Student: The site on this target, a DUF1987 domain-containing protein from Bacteroidota, features a loop cysteine with a second cysteine right beside it. The starting design is a 91-residue minibinder.

Target sequence: MEELYIPGSDKTFTFNLKPGYIHIQGCSYPSNASVYFKPAHEWVKKYAEHPETVTILDCDFLCCDSSSARELTDLLHTLMKGINMAGKELKVRWRTDDDEDLLALAETIEERLNLRFEYYK

Starting binder: MKKSLKERMESNEKFKELQKKVKKIGLNLEELVRLMIAANHKISKIKGLSVEEFKEEQKEKLLEDYGDEIEGFDEKLADEVVNLAFEIINQ

The predicted pose of the binder on its target:
């Protein structure tokens, strides 16, 4: 499966989508989050059909609004579902940088998906 | 001095009452309040919004996200959720 690079802006995430290693970074608060996330959703859907033995999702955020958080949750759910069905492993890493808001956001997603993240600074 | 966001929500009687309302229409009030406080409030500071501008923006966002998709989610309910979130922030 080919890699996909989706460059971001000051208001949208940069996605670096590689088989086995997905890196999402920056700030996301666009008015049309679903439009910006669409290519990432499509890539992840295809990837999750034949995932690598271990997949790392690295969430390297500075900020993330509620609409982007919903898109991320859906993307992660698609990834989880396909990897679990394949009997493979997913590791989600989440950078907190001592930011209580980023941690609380991560905990919200963890609870919704019943999944534990690895936190790093 | 600073209780966790979860503790502040659980100890707020208005939160408990509103949770019953929103649960009936398929929503999770804790999740909505967490996203507003932890996600969107940080963005409001980046944008330089006043408290009233932030509240109005959050109300509009809730209506955009849920108003057409969830019967029973109207402007009054959106306003209640936003005001409660700000009460919890200030606890």
């Amino acid at each position: 499966m080919e890699e996909l690079y989706i460059p971001g802006s000051d208001k949208t995430f940069t996605f670096n989508l590689k088989p086995g290693y997905i890196h999402i970074q920056g700030c996301s608060y666009p008015s049309n989050a679903s439009v910006y996330f669409k290519p990432a959703h499509e890539w992840v859907k295809k990837y999750a059909e034949h995932p690598e033995t271990v997949t790392i999702l690295d969430c390297d955020f500075l900020c993330c609004d509620s609409s982007s958080a919903r898109e991320l949750t859906d993307l992660l759910h698609t990834l989880m579902k396909g990897i679990n069905m394949a009997g493979k492993e997913l590791k989600v890493r989440w950078r907190t940088d001592d930011d209580e808001d980023l941690l609380a956001l991560a905990e919200t997603i963890e609870e919704r998906l019943n999944l534990r993240f690895e936190y790093y600074k | 001095m600073k209780k966790s966001l979860k503790e502040r929500m659980e100890s707020n009687e208005k939160f408990k009452e509103l949770q019953k309302k929103v649960k009936k229409i398929g929503l999770n009030l804790e999740e909505l309040v967490r996203l507003m406080i932890a996600a969107n409030h940080k963005i409001s500071k980046i944008k330089g919004l006043s408290v009233e501008e932030f509240k109005e923006e959050q109300k509009e966002k809730l209506l955009e996200d849920y108003g057409d998709e969830i019967e029973g989610f109207d402007e009054k309910l959106a306003d209640e959720v936003v005001n409660l979130a700000f009460e919890i922030i200030n606890q």

How should I read the mutants?

Tutor: Every structure and outcome here is a computed prediction, not a measurement. Each mutant carries replacements in the binder and is compared with the parent, the best design so far.

Student: Take Lys61 to Gln with Glu64 to Leu. Is predicted binding stronger or weaker?

Tutor: Weaker. Lys61, in helix 4, forms a salt bridge with target Asp65 and a hydrogen bond with target Ser67, while Glu64 has no lasting contact. Losing the bridge may matter, but the mutant has no reliable pose to inspect.

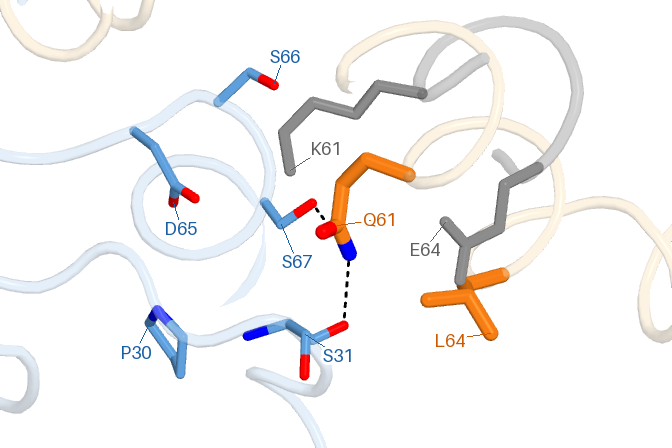
Lys61 to Gln and Glu64 to Leu near target Asp65 and Ser67, with old side chains gray, new ones orange and target residues blue. These views use one predicted model apiece and draw its polar contacts as dashes; a bond that most other predictions lack is treated as absent in the text.

Student: If the binder carries Ala39 to Lys, does modelled binding get stronger?

Tutor: No, it weakens greatly. Ala39, in helix 3, rests against target Asp65. Lysine offers a complementary charge, yet no convincing complex emerges, so it probably lacks room.

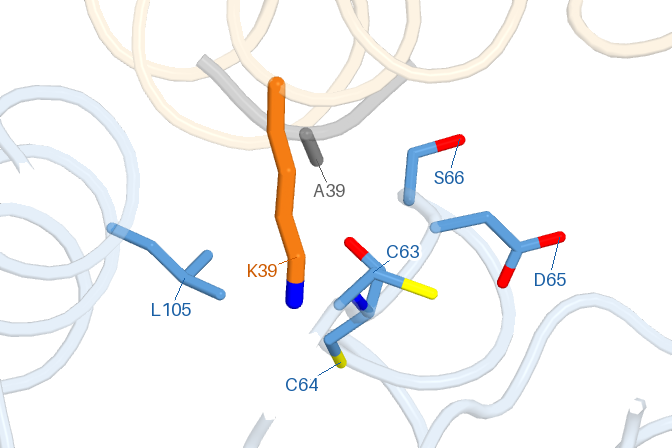
Ala39 to Lys, laid onto the parent's pose near target Cys64, Asp65 and Ser66.

Student: Does Ile37 to Glu with Ile46 to Asn disrupt association?

Tutor: Yes, severely, in the prediction. In helix 3, Ile37 only grazes target Asp101, while Ile46 lies against target Cys63. An acid near an acid and a polar group beside the cysteine could both hurt, though the mutant's placement is uncertain.

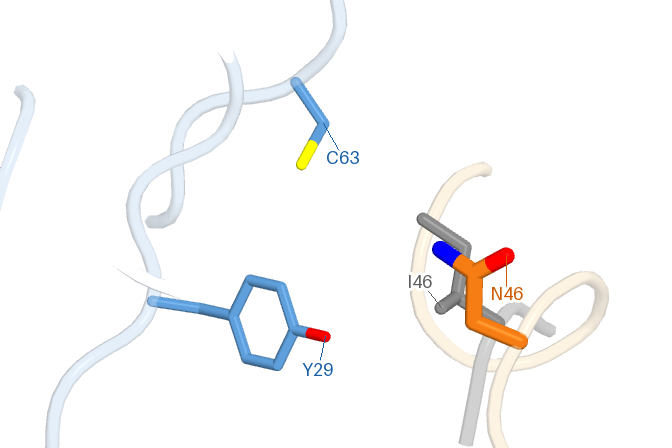
Ile46 to Asn, laid onto the parent's pose beside target Tyr29 and Cys63.

Student: Summarise the consequence of Glu30 to Thr with Ala39 to Val.

Tutor: Reduced predicted binding, with no dependable pose. Glu30 sits near the like charge of target Glu111, so removing it looks helpful. Branched valine may crowd target Asp65 and outweigh that relief, but the two effects aren't separated.

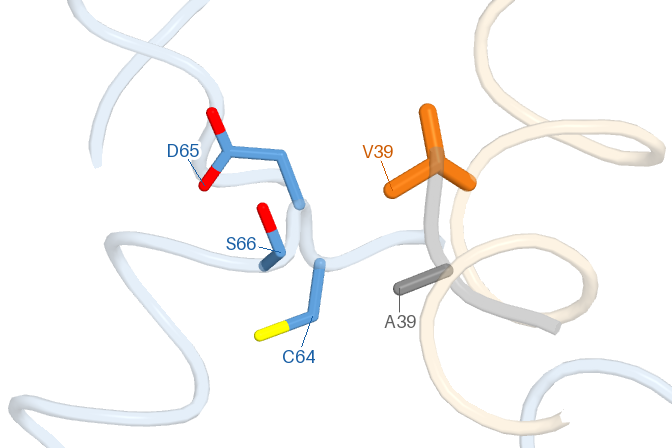
Ala39 to Val beside target Cys64, Asp65 and Ser66.

Student: Pick the word for Glu31 to Lys: stronger or weaker?

Tutor: Weaker, and the predicted drop is large. Glu31, in helix 3, makes a salt bridge with target Arg112. The mutant's geometry is unresolved, but lysine presumably turns attraction into repulsion.

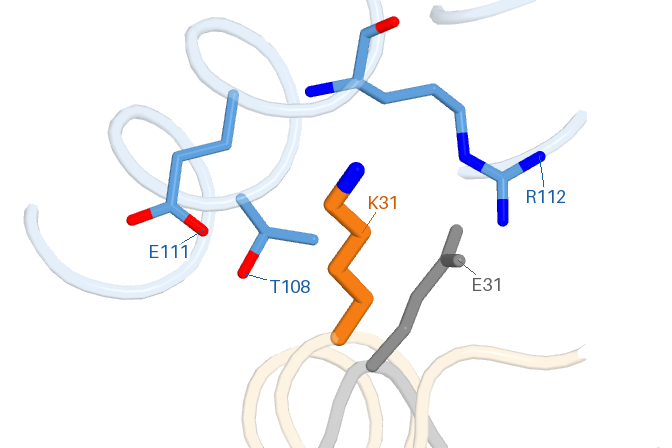
Glu31 to Lys near target Thr108, Glu111 and Arg112.

Student: Would Glu31 to Lys together with Tyr66 to Val strengthen binding?

Tutor: No, computed binding falls steeply, leaving no trustworthy pose. Binder Tyr66 has no stable target contact, and the charge reversal opposite target Arg112 already causes a large loss alone.

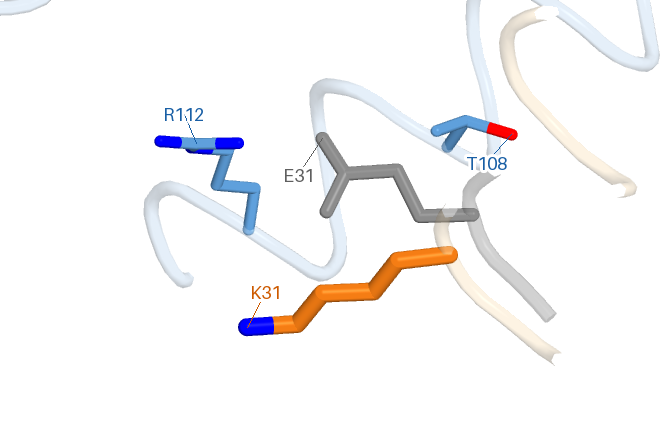
Glu31 to Lys with target Thr108 and Arg112.

Student: Is association disrupted by Ile46 to Gln with Tyr66 to Asn?

Tutor: Yes, modelled association suffers heavily, and the new contacts are uncertain. Again a polar side chain replaces the isoleucine against target Cys63, although losing the tyrosine might also disturb the binder's own packing.

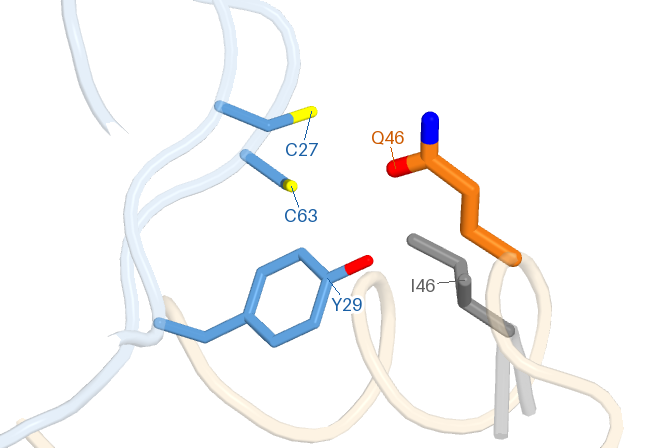
Ile46 to Gln near target Cys27, Tyr29 and Cys63.

Student: What is the consequence of Lys3 to Leu?

Tutor: Enhanced predicted binding, so this mutant becomes the parent. Position 3 lies in a loop near the binder's start, where neither side chain steadily touches the target. The contacts don't explain the gain.

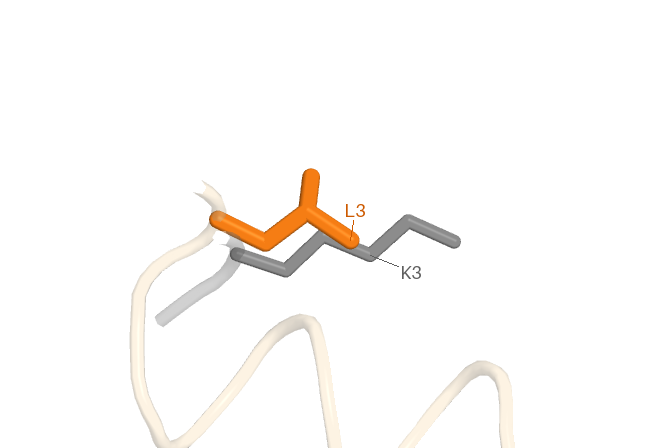
Lys3 to Leu, with no target residue close enough to draw.

Student: Arg34 to His with Lys42 to Val: stronger or weaker?

Tutor: Weaker, as modelled. From helix 3, Arg34 leans on target Ala104 and Thr108 and pairs with Glu111. Binder Lys42 hydrogen-bonds to the target's Leu62 backbone, touches Cys63 and pairs with Asp99. No clear pose emerges, but both shorter, largely uncharged replacements probably forfeit the salt bridges.

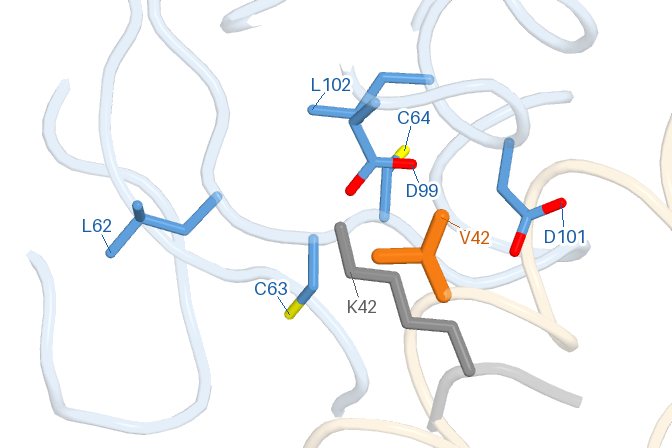
Lys42 to Val among target Leu62, Cys63, Asp99 and Asp101.

Student: If the binder carries Leu32 to Pro and Glu80 to Lys, does binding get stronger?

Tutor: Yes, far stronger in the prediction, and both carry forward. Neither position, in helices 3 and 5 respectively, holds a target contact before or after. Elsewhere, binder Lys2 now meets target Glu100, Leu5 meets target Ala104, and Lys6 bridges to target Glu111, while Arg34 leaves Ala104. Perhaps the binder adjusts so its first helix reaches the target, but neither replacement can take sole credit.

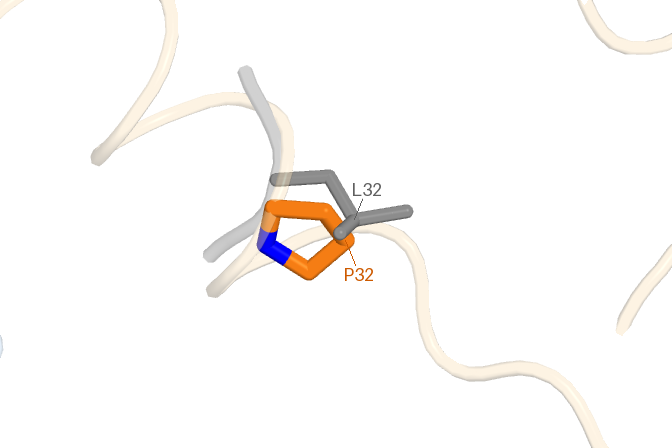
Leu32 to Pro, with no target residue near enough to show.

Student: Does Ala39 to Asp disrupt association?

Tutor: Yes, predicted association is badly disrupted. Aspartate gains hydrogen bonds to target Ser66, but puts its charge beside target Asp65. The recent contacts of binder Lys2, Leu5 and Lys6 vanish, although Arg8 gains a bridge to target Glu100 and Lys61 a hydrogen bond to Ser66. Crowding and repulsion plausibly outweigh the additions.

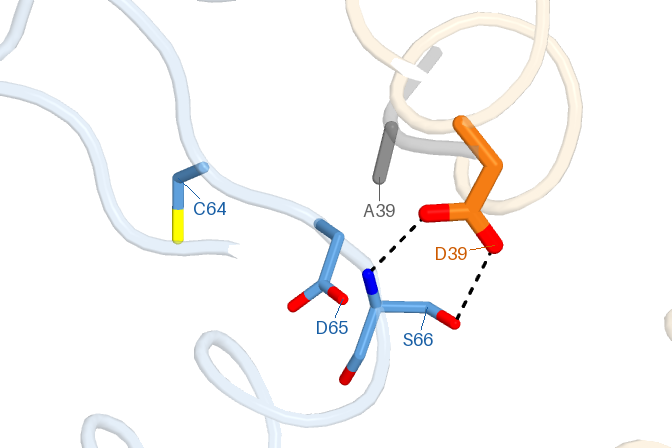
Ala39 to Asp beside target Cys64, Asp65 and Ser66.

Student: Sum up the effect of Asn40 to Tyr with Lys42 to Tyr.

Tutor: Greatly reduced computed binding. Asn40 hydrogen-bonds to both the backbone and side chain of target Ser66, and Lys42 links target Leu62, Cys63 and Asp99. Bulky rings probably can't reproduce those polar contacts, and the mutant finds no settled position.

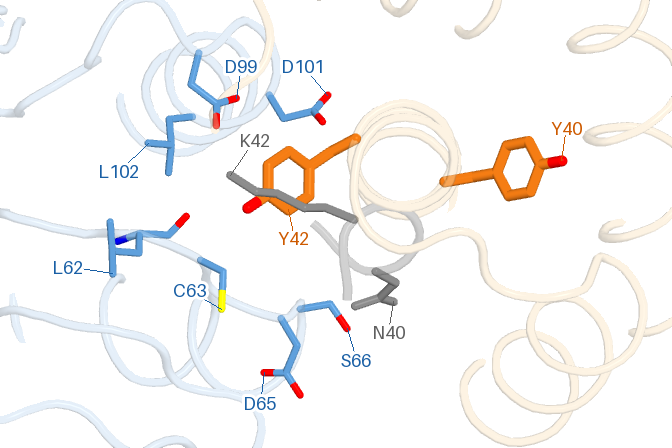
Asn40 to Tyr and Lys42 to Tyr, laid onto the parent's pose near target Leu62, Ser66 and Asp99.

Student: Which word fits Ala39 to Ser, stronger or weaker?

Tutor: Weaker, by a wide predicted margin. Serine still touches target Asp65 and adds a hydrogen bond to the target's Cys64 backbone, but binder Ile43 loses contact with Cys64. Even a hydroxyl may be too much here.

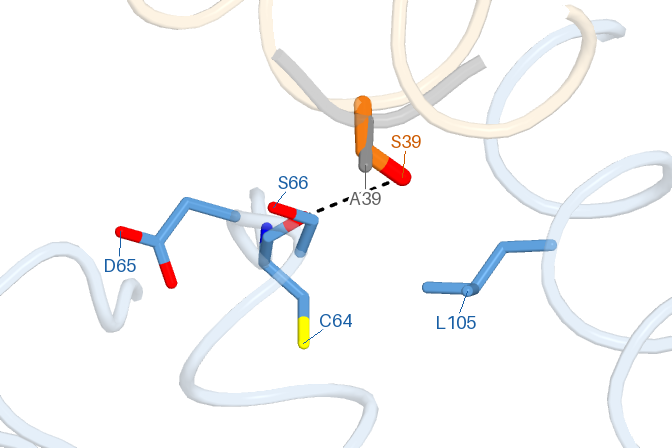
Ala39 to Ser near target Cys64, Asp65, Ser66 and Leu105.

Student: Would Ile43 to Ser with Ile46 to Leu make binding stronger?

Tutor: No, it is expected to weaken. Ile43, in helix 3, covers target Tyr29, Cys63, Cys64 and Asp65, whereas serine reaches only Tyr29. Leu46 keeps target Cys63 and adds Tyr29, but binder Lys2 and Ala38 lose target Glu100 and Ala104 respectively. Uncovering the cysteine loop seems the likeliest cost.

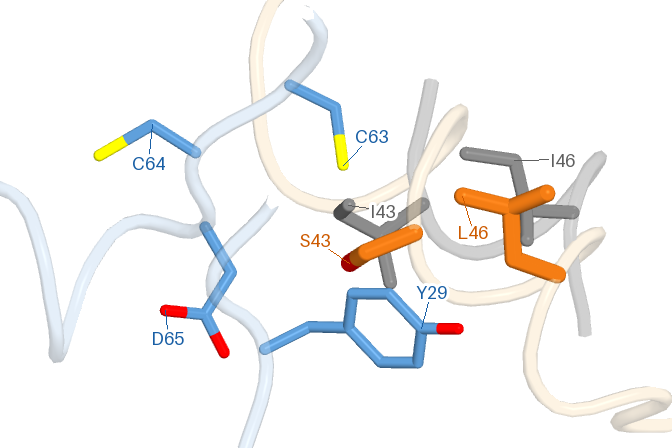
Ile43 to Ser and Ile46 to Leu with target Tyr29, Cys63, Cys64 and Asp65.

Student: Does Glu31 to Lys with Ala38 to Val disrupt association?

Tutor: Yes, sharply, and no credible complex is predicted. Ala38 sits against target Ala104, where valine might be cramped. But reversing the charge facing target Arg112 could explain the loss by itself, so we learn little about valine.

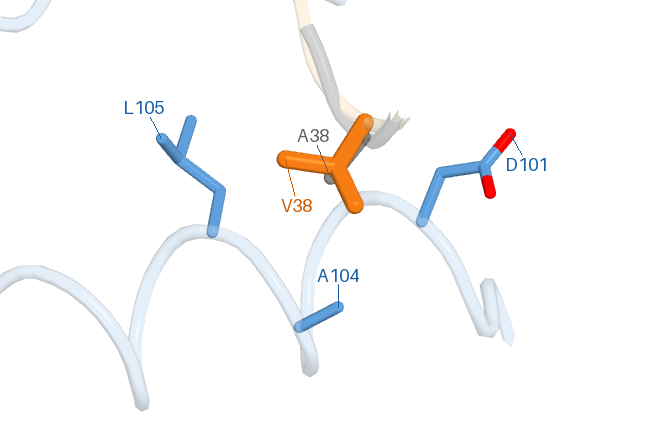
Ala38 to Val near target Asp101, Ala104 and Leu105.

Student: Summarise what Leu35 to Phe does to binding.

Tutor: Modelled binding is much reduced. Leu35, in helix 3, touches target Ser66 and Thr108. Phenylalanine also reaches target Ala69, Arg70, Leu105 and Ile109, yet binder Lys2 loses target Glu100 and Ile43 loses target Cys64. The ring may wedge the partners apart, so more local contact needn't mean a better fit.

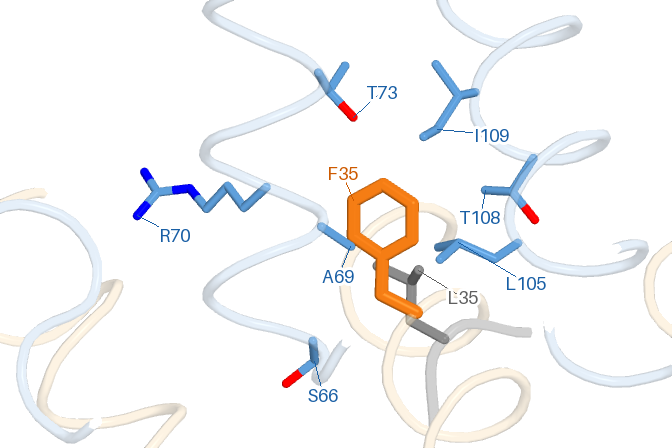
Leu35 to Phe among target Ser66, Ala69, Arg70, Leu105, Thr108 and Ile109.

Student: Ala39 to Gly with Phe86 to Ile: stronger or weaker?

Tutor: Stronger in the prediction, making this the parent. Where alanine presses on target Asp65, glycine just brushes it and Cys64. Binder Leu35 gains target Ala69, and Lys42 gains target Asp101. Removing the methyl may let helix 3 settle closer, though position 86, in helix 5, could contribute despite having no steady target contact in either form.

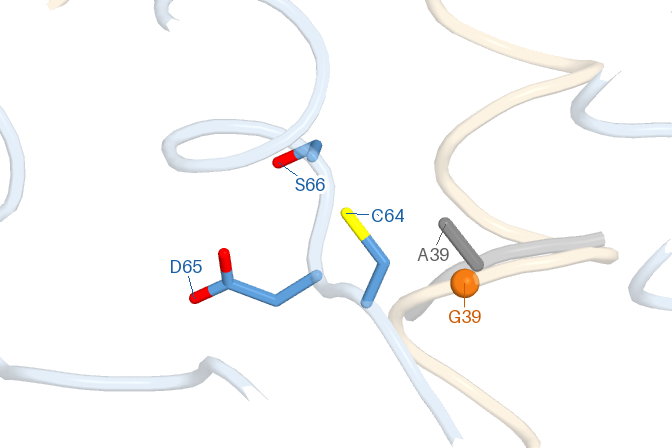
Ala39 to Gly beside target Cys64, Asp65 and Ser66.

Student: If the binder carries Arg34 to Leu and Gly39 to Asp, does binding get stronger?

Tutor: No, predicted binding is far weaker, with no reliable arrangement. Leucine can't supply Arg34's hydrogen bond to target Thr108 or its bridge to target Glu111, and aspartate presumably brings bulk and like charge back beside target Asp65.

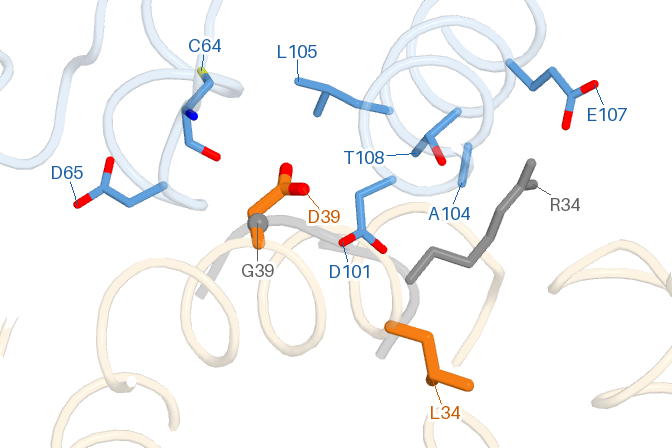
Arg34 to Leu and Gly39 to Asp, laid onto the parent's pose near target Asp65, Ala104 and Thr108.

Student: Which design is best overall?

Tutor: The one carrying Lys3 to Leu, Leu32 to Pro, Ala39 to Gly, Glu80 to Lys and Phe86 to Ile, which is predicted to bind far better than the start.

Its sequence: MKLSLKERMESNEKFKELQKKVKKIGLNLEEPVRLMIAGNHKISKIKGLSVEEFKEEQKEKLLEDYGDEIEGFDEKLADKVVNLAIEIINQ

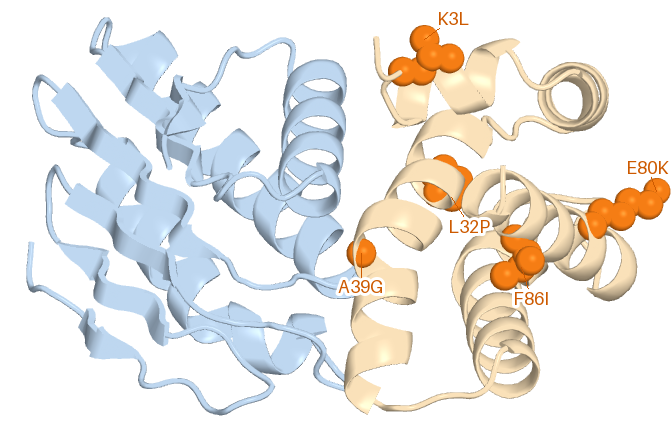
The final complex, with the target pale blue, the binder pale orange and side chains that differ from the start as orange spheres.

Student: What does this target want from a binder?

Tutor: The predictions favor an interface carried by helix 3, with matched charges: Glu31 facing target Arg112, Arg34 facing target Glu111, and Lys42 facing target Asp99. They favor hydrophobic side chains at 43 and 46 over the target's cysteine loop, Asn40 bonding to target Ser66, and leucine over phenylalanine at 35. Of these, only 31 and 35 are tested alone. Binder Lys2, Leu5 and Lys6 extend the interface along target Glu100, Ala104 and Glu111.

Position 39 is best kept tiny, as glycine or alanine. The predictions argue against anything larger there, against lysine at 31, and against adding a local contact at the expense of the fit elsewhere.